# Side-chain edits in a minibinder against NuoE

The target was bacterial NADH-quinone oxidoreductase subunit NuoE.

Target sequence: MSAPATTEKKFTEAFYKEMERIQGFYPNKAALLLPALHAAQAERGWISDTTMEEISAYLSVPKTRVKEVVTFYHMFHTKPVGKFNLQFCNNIACWLRGSEELIHHAEKKCGISLGETTKDGRFTISEVECLGSCGTAPVCQVNEDYHENLDAKSIDRLLEELR

Starting binder sequence: SEARLKAELKRILLAIVANYKRVDPSAAGASEEAMRIIEESGGDFEEILRRLRALMMADESPSIQEAYYFFILMAKIQEKRLKKRLARQ

Modelled complex:
Amino acid sequence: MSAPATTEKKFTEAFYKEMERIQGFYPNKAALLLPALHAAQAERGWISDTTMEEISAYLSVPKTRVKEVVTFYHMFHTKPVGKFNLQFCNNIACWLRGSEELIHHAEKKCGISLGETTKDGRFTISEVECLGSCGTAPVCQVNEDYHENLDAKSIDRLLEELR
Amino acid sequence: SEARLKAELKRILLAIVANYKRVDPSAAGASEEAMRIIEESGGDFEEILRRLRALMMADESPSIQEAYYFFILMAKIQEKRLKKRLARQ
């Protein structure tokens, strides 16, 4: 660890081992911003304001820059995720098959917006860049389970079945 | 199968990069170059990483560097996920 004296270890040992392992593939420490945020979310579940401050200090990157990146990339959650995280694919193949309409439908059905969690803590609706199921789009991954060939009816059924 | 992994990775990454180009036109050049790399490599993960890292190391523009970082990150995430999915079959 060659971090300045102002940087304290706020993440797990696994986090720092990963950053050290990949650092040689990046031109400088600040270039680790996306991988560091991804690793932080993997261990914490989401990117809080405190996490943004910790990443900012670790990489010597302005917090405003960290926040720009976190809000630009849909993969980062700025709020805790619910018991069932409905991750809809938003790549072009899925989009052309109606994923945007299904996201909108799920939002209305759950009474929340994209990125939010229902008040009972059960459902979060989120986007991911790709789920790898191009032949079965539209696709939604609920935690570790893939749900494919979706339409509004199957989304309704899915939401009713998830407890 | 490695051939199926490469084909799927190519398809997924081309879609991701094309979407990025629509969302951030200021990095359109990086997106176009990444698409060329993905096509030419046939979805070869290590070749994609090697070439994208070289471009990222060479570029002075923060928005261009960030686009390449994103594409590298997506390549790693998708390759890991596809390997896990294929191993389940």

All structures and outcomes described here were computed rather than measured, and real binding may differ.

## 1. F70A

In the F70A variant, predicted recognition of the target was poorer than in the starting binder, which served as the reference. F70, in binder helix 4, had rested against target Y73 and E129. With only a methyl group in place of the ring, the binder could not be placed on the target with confidence. The ring probably supplied packing that the interface depended on, and the edit was dropped.

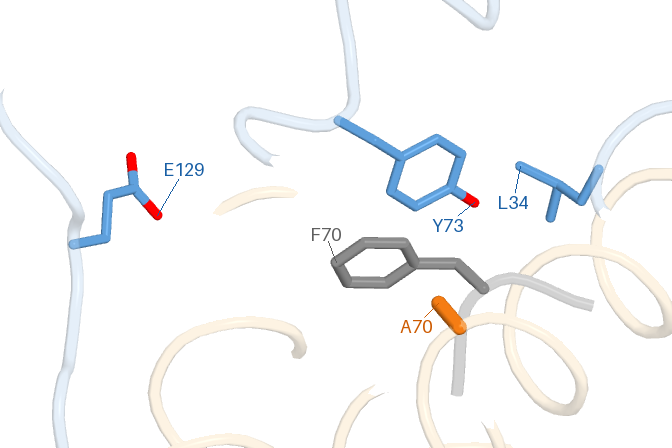
F70A near target L34, Y73 and E129, with the old side chain in gray, the new one in orange and the target residues in blue. In every panel, a dashed line is a polar contact in that particular model; the discussion ignores those that don't recur across predictions.

## 2. R88F

For R88F, the computed verdict was an equivalent binder. Neither arginine nor phenylalanine kept a steady hold on the target from this position at the end of helix 4. Elsewhere, binder Q65 met target P27, while binder M57 left target Y26 and P27 and binder Y69 also left Y26. These shifts brought no net benefit, so R88 stayed.

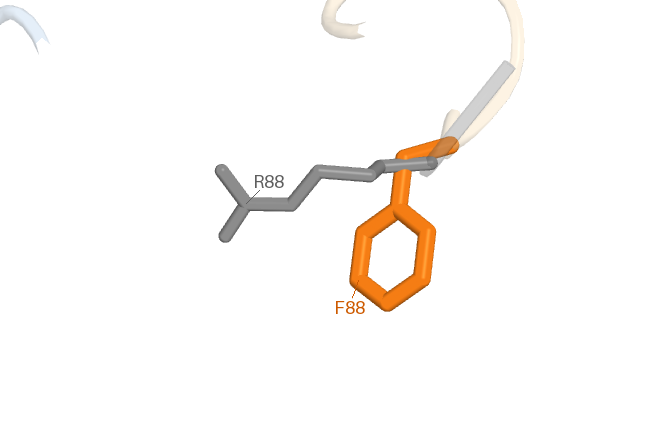
R88F, with the old binder laid onto the new pose and no target residue close enough to draw.

## 3. R81E

R81E appeared, in the prediction, to impair binding to the target. R81 in helix 4 had formed a hydrogen bond to the backbone of target L131, whereas the glutamate design had no reliable binding pose. The edit reversed a charge near the target's acidic E144, D145 and E148, making repulsion a plausible cause. The reference was unchanged.

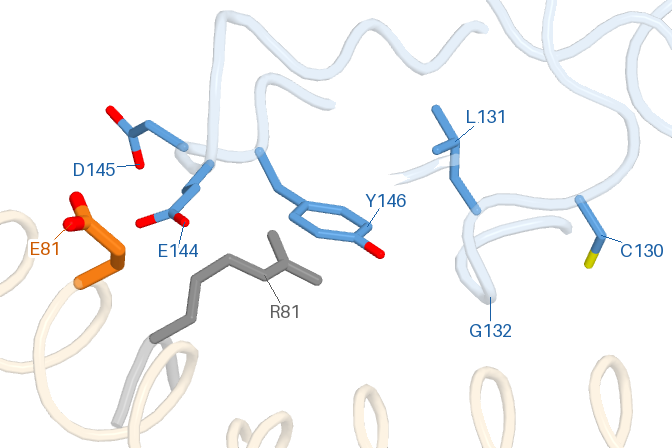
R81E with target C130, L131, G132, E144, D145 and Y146.

## 4. R81F

With R81F, predicted binding stayed put. Phenylalanine gave up the hydrogen bond to target L131 and lay against target Y146 and E148 instead, perhaps replacing one interaction with another of similar worth. Neither the bond nor the positive charge therefore seemed essential, which supported the idea that glutamate had suffered from its negative charge. The reference kept R81.

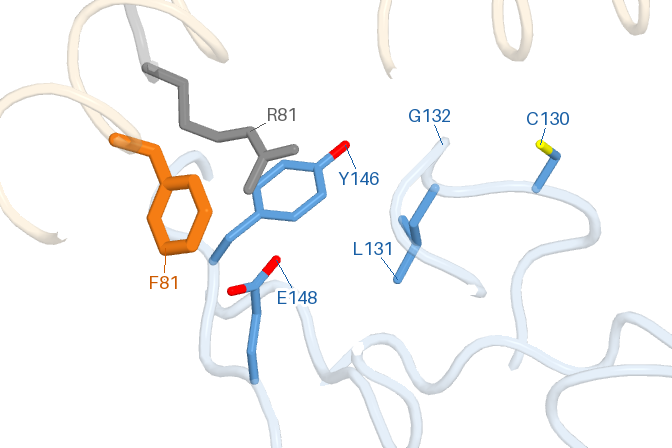
R81F with target C130, L131, G132, Y146 and E148.

## 5. R85V

Under R85V, the modelled interface became neither stronger nor weaker. R85, late in helix 4, had formed a salt bridge with target E148, and the short valine found no lasting partner. Binder Q65 also replaced M57 against target P27, and binder Y69 lost touch with target Y26. The salt bridge seemed dispensable, as ion pairs often are when water competes for both charges. The edit was not retained.

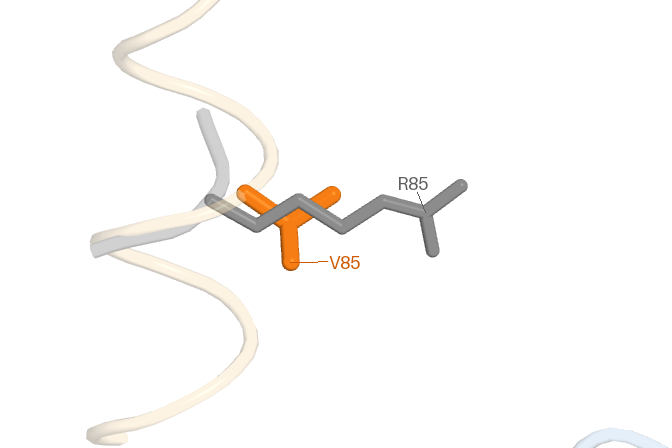
R85V, with the old binder superimposed on the new pose and no target residue near enough to show.

## 6. N19S

In the N19S variant, predicted recognition equalled that of the reference. N19 in helix 1 had only grazed target I92, and serine just as lightly brushed target C130. Binder Q65 gained contact with target P27, while binder I16 lost its packing against C130. Exchanging one marginal polar contact for another apparently mattered little, and N19 remained.

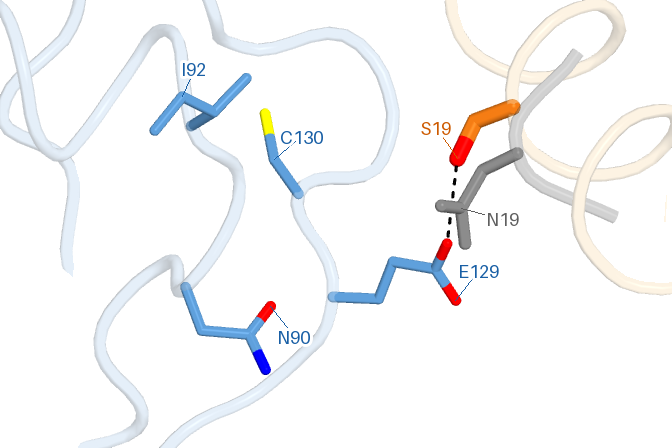
N19S with target N90, I92, E129 and C130.

## 7. A18W

The computed verdict on A18W was a binder on a par with the reference. A18 in helix 1 had no consistent contact with the target, and even the much larger tryptophan made none. Added hydrophobic surface generally helps an interface only if it is buried against the partner. The edit was set aside.

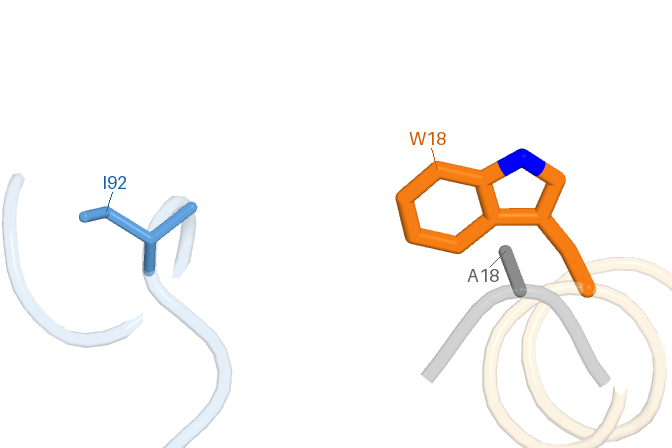
A18W with target I92.

## 8. L73Q

L73Q appeared to have no effect on predicted binding. Binder L73, in helix 4, had nestled against target H38 and M75, whereas the polar glutamine scarcely reached H38. Binder Y69 gained a hydrogen bond to that histidine, and binder R53 lost contact with target F25. The new bond may have offset the lost packing, but the reference kept its leucine.

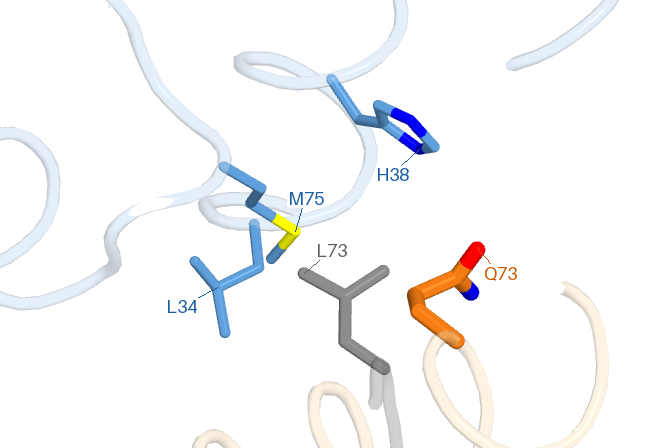
L73Q with target L34, H38 and M75.

## 9. Y20F

With Y20F, expected binding held steady. Y20 in helix 1 had packed against target F72 and Y73 and formed a hydrogen bond with the latter. Phenylalanine lacked the bonding hydroxyl but preserved both ring contacts, suggesting that the hydroxyl contributed little. Contacts from binder I16 to target C130 and from binder Y69 to target Y26 also disappeared without evident cost. Y20 was retained.

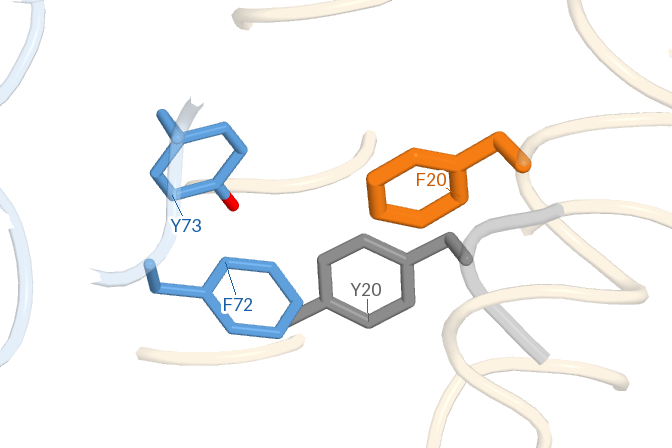
Y20F with target F72 and Y73.

## 10. R53H

Under R53H, the predicted interface neither gained nor lost strength. R53 in helix 3 had leaned on target F25. Histidine kept that contact and added a hydrogen bond to the F25 backbone, while binder I16 came away from target C130. A new hydrogen bond need not be a net gain, since both partners must first give up bonds to water. The edit was not carried forward.

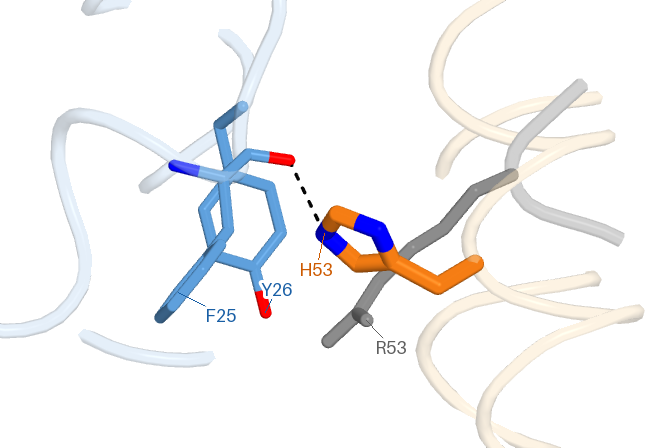
R53H with target F25 and Y26.

## 11. R11I

In the R11I variant, computed recognition of the target matched that of the reference. R11 in helix 1 had made only glancing contact with target G132, and isoleucine had no steady contact at all. Elsewhere, binder R22 formed a salt bridge with target E129, and binder Y69 parted from target Y26. Little seemed to have been at stake in this exchange, and the starting binder remained the reference.

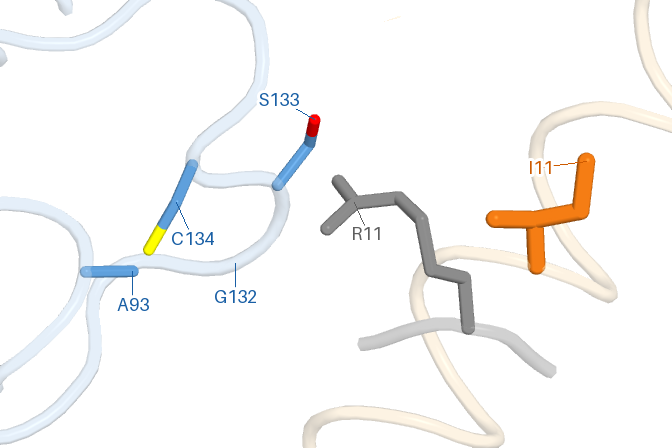
R11I with target A93, G132, S133 and C134.

## 12. V23R

For V23R, the predicted verdict was an improved binder. V23, at the end of helix 1, had touched only target F72. Arginine kept this contact, extended the packing to target H74, formed hydrogen bonds to H74 and the F72 backbone, and made a salt bridge with target E129.

Arginine probably suited this site because its long aliphatic stem could lie against aromatic rings while its charged tip reached polar partners unavailable to valine. The design became the new reference.

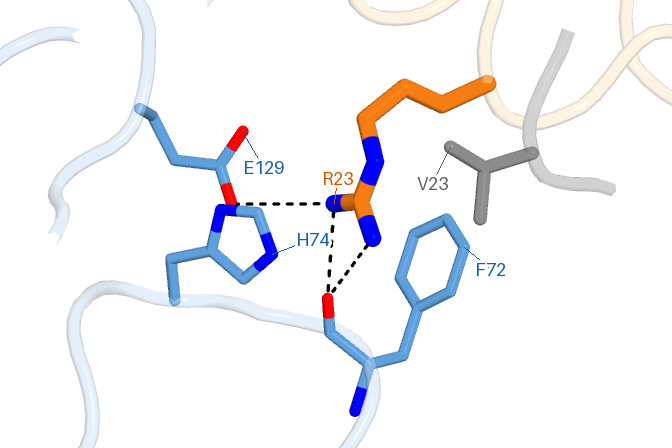
V23R with target F72, H74 and E129.

## 13. D24K

D24K, added to the V23R reference, appeared to improve predicted binding. In the loop after helix 1, both aspartate and lysine lay against target F72, so the contacts alone did not explain the gain. Lysine's longer hydrocarbon chain may have been a better neighbour for the ring, or its positive charge may have suited a region that included target E129. The reference now carried V23R+D24K.

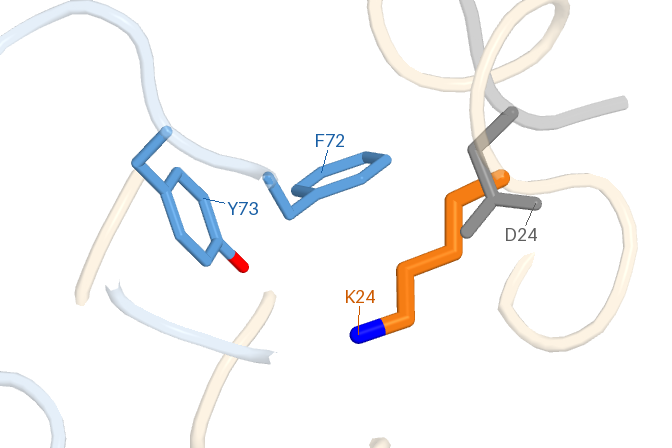
D24K with target F72 and Y73.

## 14. Q65R

With Q65R, modelled binding stayed level. In the reference, binder Q65 in helix 4 sat against target P27, and arginine did the same. Either residue could presumably offer its methylene groups to the proline ring, and the added charge found no partner. The reference remained V23R+D24K.

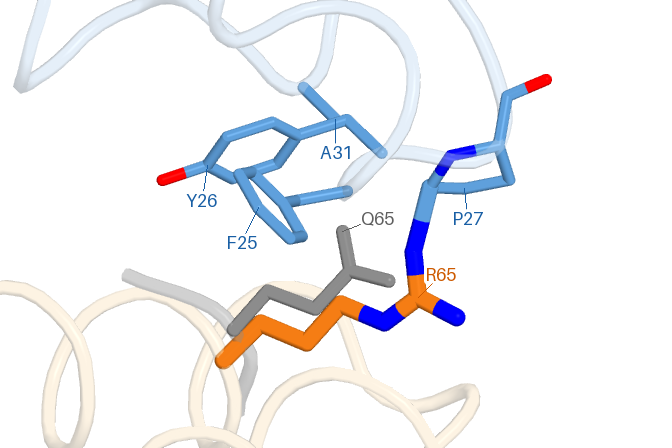
Q65R with target F25, Y26, P27 and A31.

## 15. F70D

Under F70D, the predicted interface became far weaker. Aspartate still touched target Y73 from helix 4 but lost the contact that phenylalanine had made with target E129. Binder E66, a helical turn away, lost both its hydrogen bond and its packing with Y73. A contact gained between binder M57 and target Y26 did not make up the difference.

As with alanine in design 1, removing the large ring probably undermined the packing around target Y73. Aspartate may have added a further penalty by placing a negative charge near E129. F70 was kept.

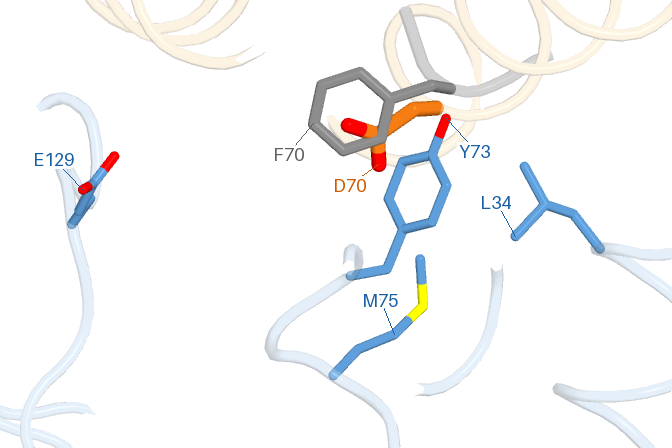
F70D with target L34, Y73, M75 and E129.

## 16. Y69S

In the Y69S variant, predicted recognition improved over the reference. Y69 in helix 4 had pressed against target Y26, L34 and P35, whereas serine only skimmed these residues and target A31. The new contacts arose elsewhere: binder R11 formed a hydrogen bond to the backbone of target G132, binder R53 met target F25, and binder M56 met target P27.

One interpretation was that the bulky tyrosine had held the binder slightly away, and that a small side chain let helices 1 and 3 settle closer. The edit was kept.

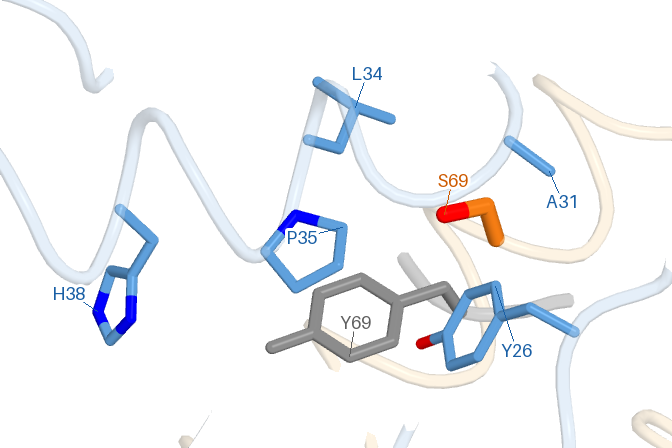
Y69S with target Y26, A31, L34, P35 and H38.

## The final design

The best design overall was V23R+D24K+Y69S, which was predicted to bind far better than the starting binder and had a confidently modelled interface.

Final binder sequence: SEARLKAELKRILLAIVANYKRRKPSAAGASEEAMRIIEESGGDFEEILRRLRALMMADESPSIQEAYSFFILMAKIQEKRLKKRLARQ

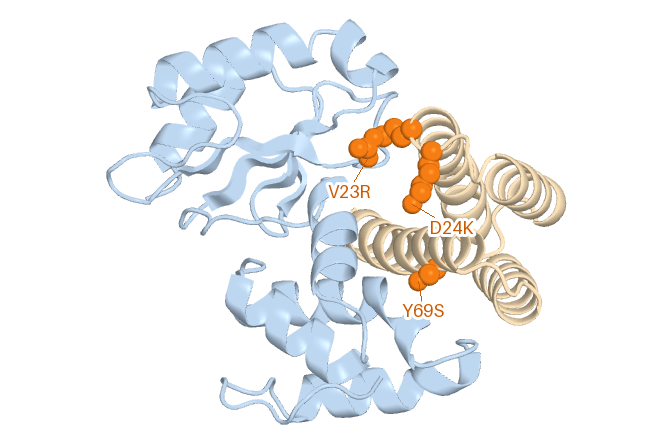
The whole final complex, with the target in pale blue, the binder in pale orange and the side chains that differ from the start as orange spheres.

## What the target wanted from a binder

The predictions favored close packing around target F72, Y73 and H74. Binder position 70 did best with its large aromatic ring, which in the final design touched target L34, Y73 and E129, while position 20 accepted either tyrosine or phenylalanine. Long, positively charged side chains were preferred at binder positions 23 and 24. R23 retained its packing and its hydrogen bond to the F72 backbone in the final complex, although its bond to H74 and its salt bridge with E129 did not persist.

Around this centre, binder R53, M56, M57 and Q65 covered target F25, Y26 and P27, and the predictions preferred a small serine to tyrosine at nearby binder position 69. Binder L73, M74 and I77 met target L34, H38 and M75, while binder R11, I12 and I16 lay along the target loop bearing C130 and G132. Binder K84, R85 and R88 paired with target E144, E148 and D145, respectively, though replacing either arginine in the starting binder had cost nothing evident.

The predictions disfavored a small or acidic residue at binder position 70 and a negative charge at position 81, where arginine and phenylalanine served equally. They gave no reward for hydrophobic side chains that failed to engage the target, as at binder positions 11, 18 and 88.